# Shaping a minibinder against the phosphoesterase domain of DNA ligase D

A methionine on a surface loop marked one end of this binding site, offering a flexible, oily side chain beside a pair of leucines. Elsewhere lay a histidine-bearing stretch and a loop rich in glycine and alanine. The target was a DNA ligase D 3'-phosphoesterase domain-containing protein, and the binder was a three-helix design of 68 residues.

Target sequence: MPASPLEEYNRKRDFNKTAEPSGTKSPPSANPVFVVQKHLASHLHYDFRLEIDGVLKSWAVPKGPSASPKEKRLAVATEDHPMQYASFEGVIPAGEYGAGKVIVWDRGTFQNLKDGKTLEESYSTGHLVINLQGEKLKGGYSLLRTKMGWLMVKMEDEFARPLSDILNEQPASVISGRLVEEI

Starting binder sequence: MTVLEKTPKEFGFTPEDAKLFDELVDIMFKLLDDAEEAGIDPNDVSDEDEAKFMNAYSQLLKLIRGER

Modelled complex:
């Protein structure tokens, strides 16, 4: 029997100390969501999360997502997160797993663009092709698992911004309007 | 803001952790860039380059998780 998809998430956290939500796998959704969280921790990084099969499949993106098709971004796979985490903002205390400050930098829905494969199959085989409908990130994105880790790449479409520095242009939370430093 | 200015000291993080993070990311991107320049698909890289990448990747994951 495979382990629970959220077993690692729950095991690593003491919910008496962190404000992060505990959780269990959620029912499938007709309108799956994505979230990008900005995390000021040992180093500033971004977490990209996709709702697939009732959990948030998660990657740390050290340089953050890009709106430019000219840039490949490393995406470091991390443990699955519960759906309730999609709106989490706050401080994770010093000494706890993932200590630092977190805001929701972007959020929205997304659609699978890959013909003939489900999101679950695409994740399992290591090639997701999706359309983001975020407040900041829009249009086609590809995530590809390789021997050199996952790569996150903006696709060429009308939402591509080859000269954009969206992370610095739009730094604040889409929920509170605050910067991560202000949390 | 520099990387050091973005790393909140109240959480016990050190400038050495932030520097290591940057160095690991640079190693991984250099390996990706070198493969691209040589026309090598990331899935076709040598065992040696894959091992170097995965060593940096593993260390970076520990920093992101806050593991020591």
């Amino acid at each position: 029997m495979p382990a629970s998809p959220l077993e690692e998430y729950n095991r690593k956290r003491d919910f008496n100390k962190t404000a992060e939500p505990s959780g269990t796998k959620s029912p499938p959704s007709a309108n799956p969501v994505f979230v990008v969280q900005k995390h000021l921790a040992s180093h500033l990084h971004y977490d990209f999360r996709l709702e697939i099969d009732g959990v948030l499949k998660s990657w740390a993106v050290p340089k953050g997502p890009s709106a430019s098709p000219k840039e490949k971004r490393l995406a470091v796979a991390t443990e699955d997160h519960p759906m309730q985490y999609a709106s989490f903002e706050g401080v994770i205390p010093a000494g706890e797993y993932g200590a630092g400050k977190v805001i929701v930098w972007d959020r929205g829905t997304f659609q699978n663009l890959k013909d003939g494969k489900t999101l679950e199959e695409s994740y399992s085989t290591g090639h997701l092709v999706i359309n983001l409908q975020g407040e900041k990130l829009k249009g086609g994105y590809s995530l590809l698992r390789t021997k050199m880790g996952w790569l996150m790449v903006k696709m060429e479409d009308e939402f591509a911004r080859p000269l954009s520095d969206i992370l610095n242009e739009q730094p604040a939370s889409v929920i509170s309007g605050r910067l991560v430093e202000e949390i | 803001m520099t990387v050091l200015e973005k790393t909140p000291k109240e959480f016990g993080f050190t400038p050495e952790d932030a520097k290591l993070f940057d160095e690991l990311v640079d190693i991984m991107f250099k390996l990706l860039d070198d493969a691209e320049e040589a026309g090598i698909d990331p899935n076709d890289v040598s065992d040696e380059d894959e091992a170097k990448f995965m060593n940096a990747y593993s260390q970076l994951l520990k920093l992101i998780r806050g593991e020591r």

Each mutant was made from the best design so far and compared with it. All structures and outcomes described here were computed predictions, and none was measured in a laboratory.

## The first helix and the connecting loops

F11L, in the binder's first helix, left predicted affinity about the same. Phenylalanine had lain against target residues V91, P93, A94, A99, G100 and K101, whereas leucine reached only A94, A99 and G100. That smaller hydrophobic footprint apparently sufficed, but without a gain F11 stayed.

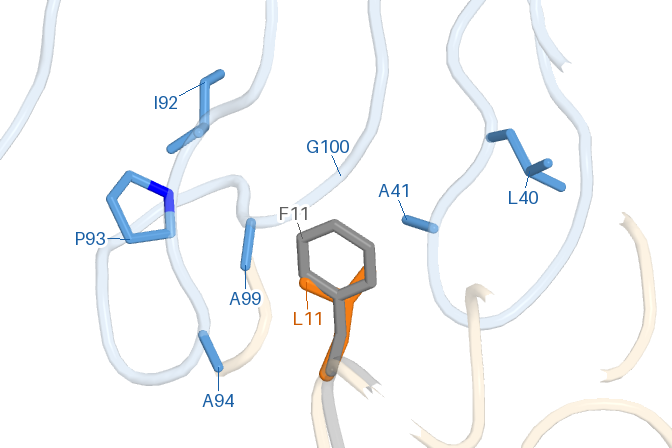
F11L beside target A94, A99 and G100, with the old side chain gray, the new one orange and target residues blue. Here and below, any dashes link polar atoms that lie close in one sampled model; the text counts only contacts that most of the models share.

T7A, a turn earlier, also made no appreciable difference to predicted binding and was not kept. Alanine still touched target S42 but lacked threonine's hydrogen bond to its backbone, suggesting that this bond contributed little.

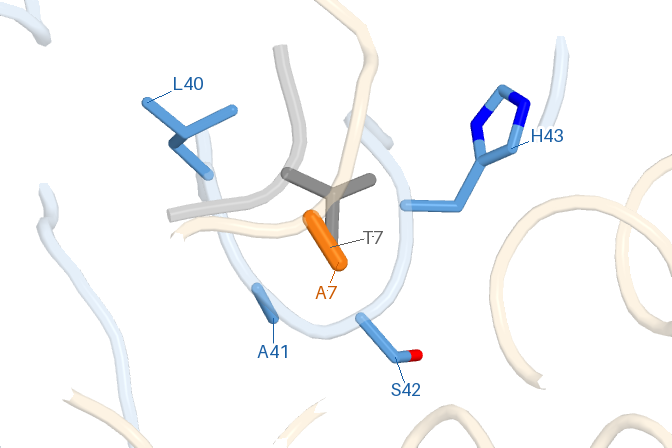
T7A near target L40, A41, S42 and H43.

T7W/F13I/N43W was expected to be a far weaker binder. It could not be placed on the target with confidence, so its contacts were unknown. Besides T7, it replaced two loop residues: F13, which had rested against target A41, S42 and A99, and N43, which had met target T146 and K147. No single substitution could be blamed from this mutant.

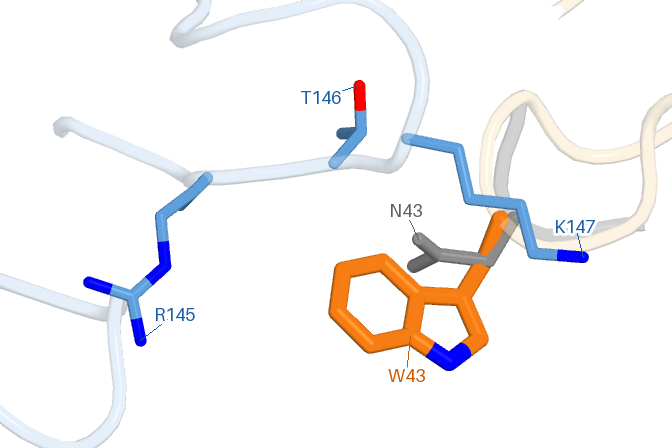
N43W with target R145, T146 and K147.

N43L alone lowered predicted affinity sharply, again leaving the binding mode uncertain. The asparagine had touched target T146 and hydrogen-bonded to K147 through both its backbone and its side chain. Leucine is similar in size but has no side-chain amide, so the loop probably depended on that polar attachment. N43 was retained.

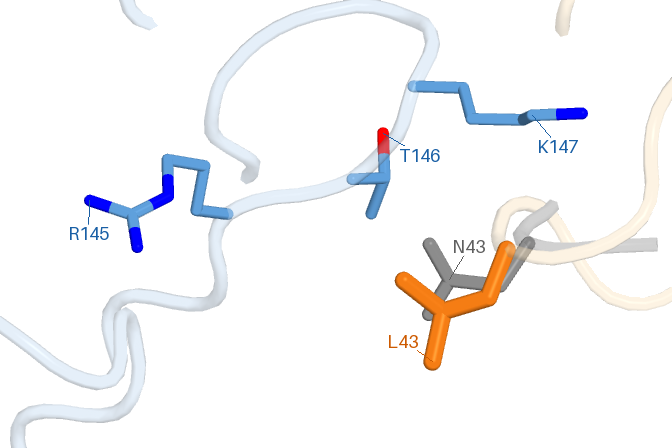
N43L with target R145, T146 and K147.

## The middle helix and the loop before it

M28W, in the second helix, was predicted to bind worse. Methionine had contacted target L74; tryptophan added M148, L151 and a hydrogen bond to the M148 backbone. However, binder L32 lost target L151, and binder F53 lost target L74. The large ring may have gained its contacts by displacing well-placed neighbors.

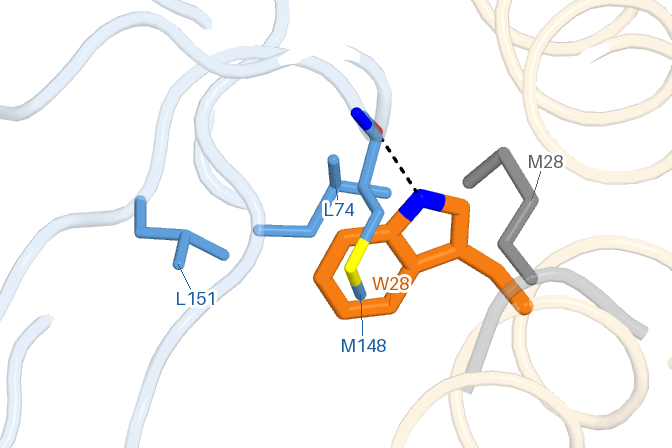
M28W among target L74, M148 and L151.

With F13Y, predicted affinity was higher, and this mutant became the best design so far. The ring kept its place against target A41, S42 and A99, while the added hydroxyl hydrogen-bonded to the A99 backbone. Small residues leave a loop's backbone accessible, which probably let tyrosine add a polar bond without sacrificing the ring's fit.

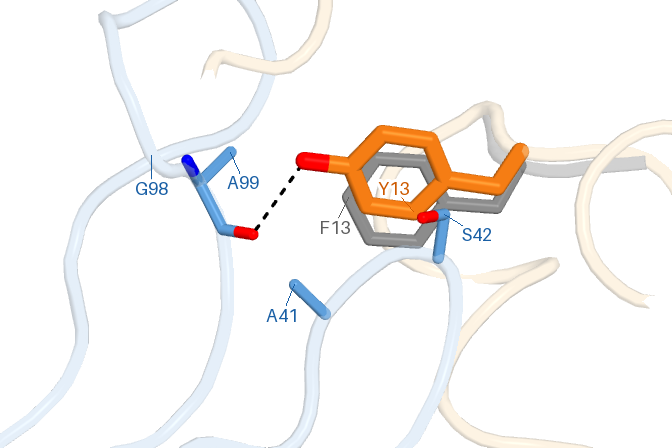
F13Y beside target A41, S42, G98 and A99.

F21T, made on the new Y13 background, was expected to hurt greatly. In the second helix, phenylalanine had spanned target H43 and P62, but threonine reached only H43. Aromatic rings sit well against proline, and losing that surface was a likely cause. Threonine is also less suited to a helix.

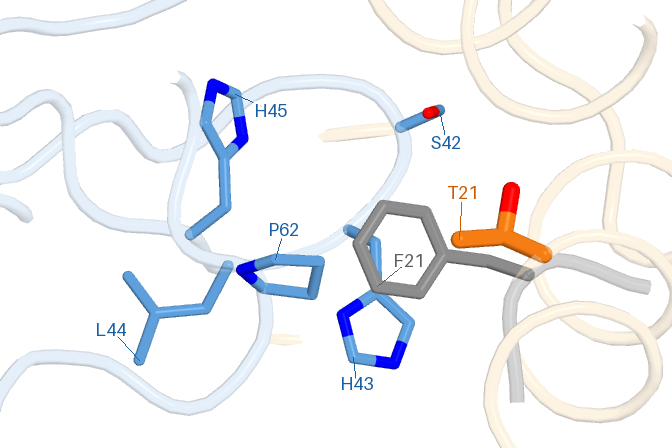
F21T facing target H43, H45 and P62.

## The binder's ends and its central face

R65Q, near the end of the third helix, was predicted to bind about equally well and was not adopted. Glutamine gave up the salt bridge to target E8 but also removed a positive charge near K12. It kept the contact with target Y97 and the backbone bond to G98, and added a hydrogen bond to Y97. These effects may have canceled.

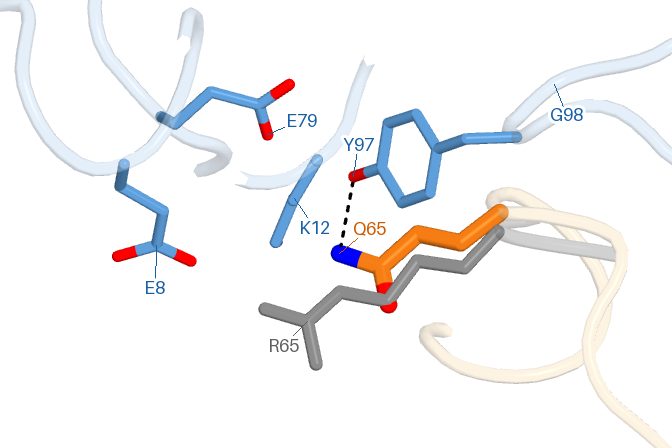
R65Q near target E8, K12, Y97 and G98.

Predicted affinity fell steeply for L4Y/V25R/F29I. In the first helix, Y4 kept target L40, added L44 and hydrogen-bonded to E181. In the second, R25 lost target K63, and I29 lost R73 and L74. An arginine near a lysine and the removal of a broad ring were both plausible costs, though their effects could not be separated.

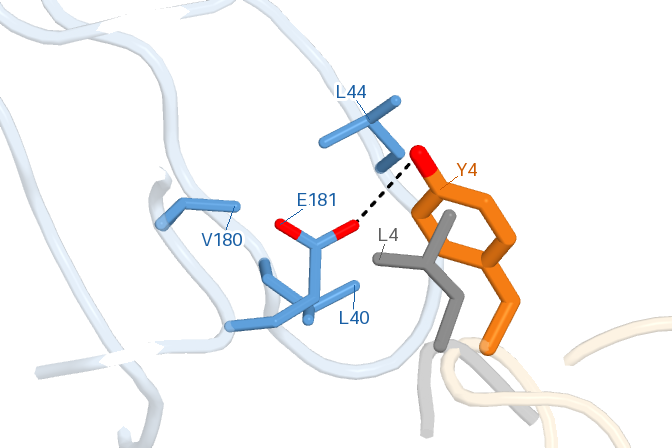
L4Y beside target L40, L44 and E181.

R65W was expected to be a much weaker binder. Tryptophan lay against target T78, Y97 and G98 and hydrogen-bonded to Y97, while binder D22 lost its close fit with target H43. The salt bridge to target E8 also disappeared, but glutamine had shed it without penalty. The contacts gave no clear explanation; the rigid bulk may have been hard to accommodate.

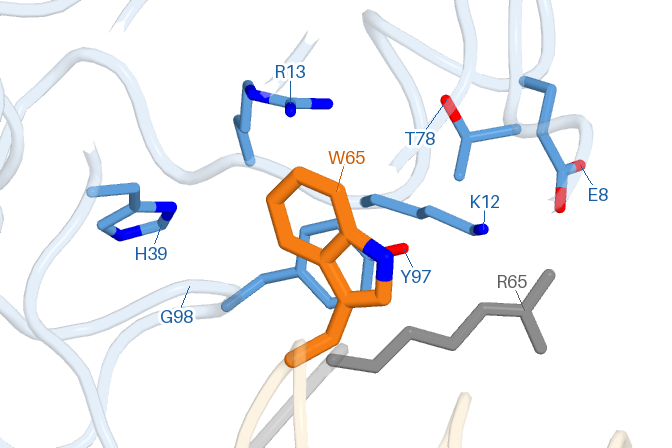
R65W among target E8, K12, T78, Y97 and G98.

## Around the target's histidine and methionine loops

A18Y, in the second helix, was predicted to bind worse. Alanine had only grazed target S42 and H43, and tyrosine made fuller contact with H43. Meanwhile the first helix changed partners: T7 traded target L40 and K101 for S42, and F11 lost target P93. Filling this space may have disturbed the neighboring fit.

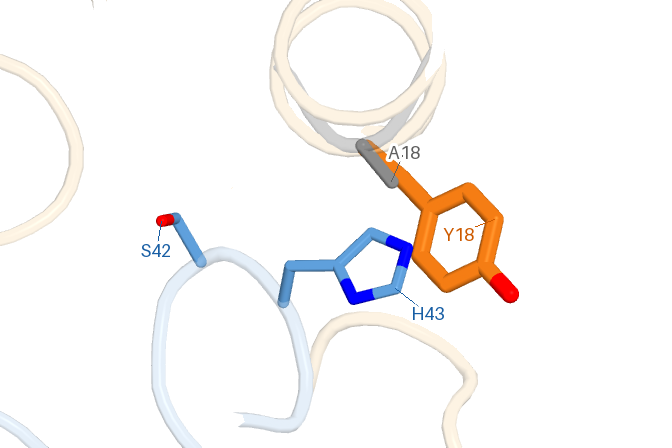
A18Y next to target S42 and H43.

V45L, in the binder's second loop, gave far lower predicted affinity. Valine had touched both target K147 and M148, whereas leucine kept only M148, and binder L32 lost target L151. Since both side chains are hydrophobic, the result suggested that valine's short, branched shape mattered.

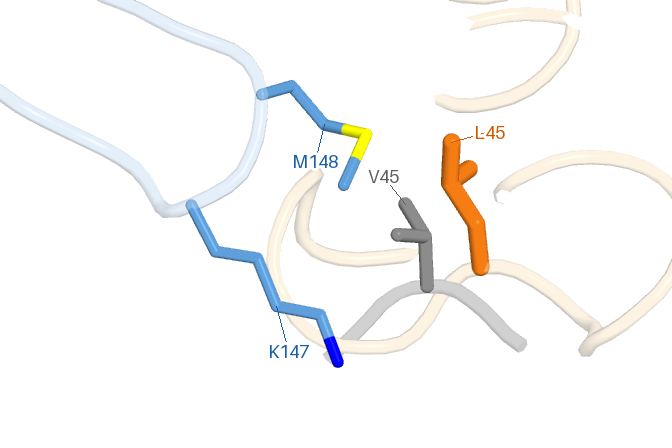
V45L against target K147 and M148.

The combination P8E/A18Q/V25Y was expected to hurt. Binder positions 8 and 18 had made only glancing contacts; glutamate now made no lasting one, and glutamine merely brushed target H43. Y25 exchanged target P62 for L74, including a hydrogen bond to its backbone. The whole binder also shifted, making the loss hard to assign to any one substitution.

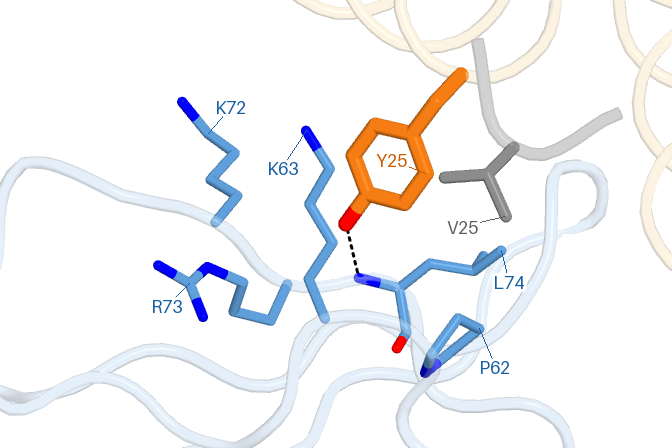
V25Y near target P62, K63 and L74.

## Across the three helices

V3I/F21W/Y57Q was predicted to bind better and became the best design so far, with Y13 carried along. I3 touched target E181 as valine had. W21 kept target H43 and P62 and extended to H45. Q57 stayed against target V76 but lost tyrosine's hydrogen bond to the A77 backbone, while binder L32 and F53 gained contact with target L74. The broader ring at position 21 was an attractive explanation, consistent with the threonine result, but none of these substitutions was tested alone.

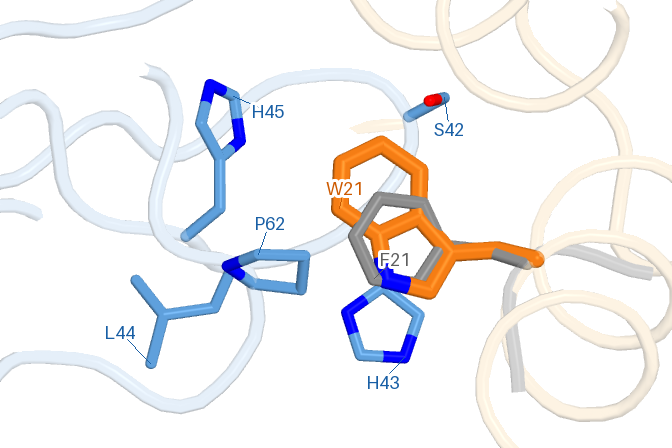
F21W facing target H43, H45 and P62.

D49E, in the third helix, left predicted affinity essentially unchanged, so D49 remained. Both acidic side chains only skimmed target M148, and the extra length found no new partner. Binder M54 lost contact with target K147 at no evident cost.

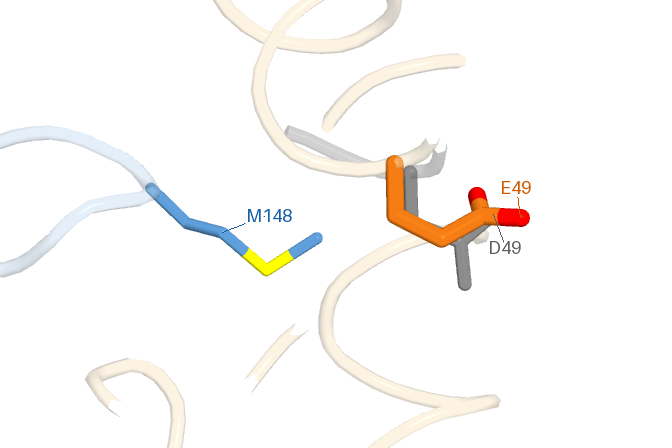
D49E near target M148.

I3R/F11M/M28W was predicted to bind far worse and was discarded. R3 touched target E181 without forming a salt bridge, and M11 shrank to the footprint seen with leucine. W28 again reached target M148 and L151, while binder V25, F29 and L31 lost target P62, L74 and M148, respectively. This echoed the suspected crowding from M28W alone, although the other substitutions may have contributed.

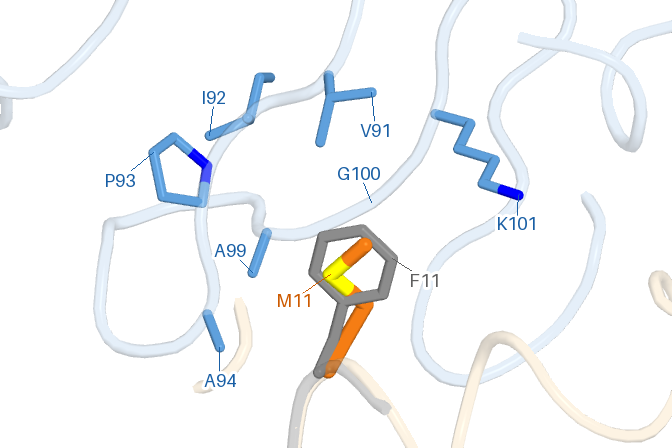
F11M beside target V91, P93, A94, A99, G100 and K101.

## The whole interface

The best design overall carried V3I/F13Y/F21W/Y57Q and was expected to be a far stronger binder than the starting design.

Final binder sequence: MTILEKTPKEFGYTPEDAKLWDELVDIMFKLLDDAEEAGIDPNDVSDEDEAKFMNAQSQLLKLIRGER

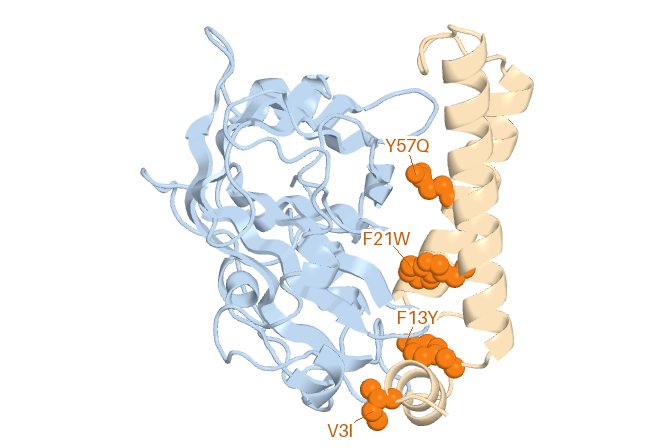
The final complex, with the target pale blue, the binder pale orange and the side chains of V3I/F13Y/F21W/Y57Q as orange spheres.

The predictions favored aromatic side chains around the target's histidine loop. Binder position 13 preferred tyrosine, whose hydroxyl reached the target's A99 backbone. Position 21 appeared to need a ring broad enough to span target H43 and P62, with tryptophan present in the best combination.

Around target M148, the predictions favored a precise fit: an amide at binder position 43 to bond with the target's K147 backbone, compact valine at 45, and flexible methionine over tryptophan at 28. Binder F29, L32 and F53 covered the hydrophobic patch around target L74, though none was varied alone. Positions 7, 11, 49 and 65 tolerated modest changes.

The substitutions to avoid, by these predictions, were large rings at binder positions 18, 28 and 65, a small polar residue at 21, and leucine at 43 or 45. Extra contacts alone were a poor guide, because a larger side chain often gained them while other binder residues lost theirs.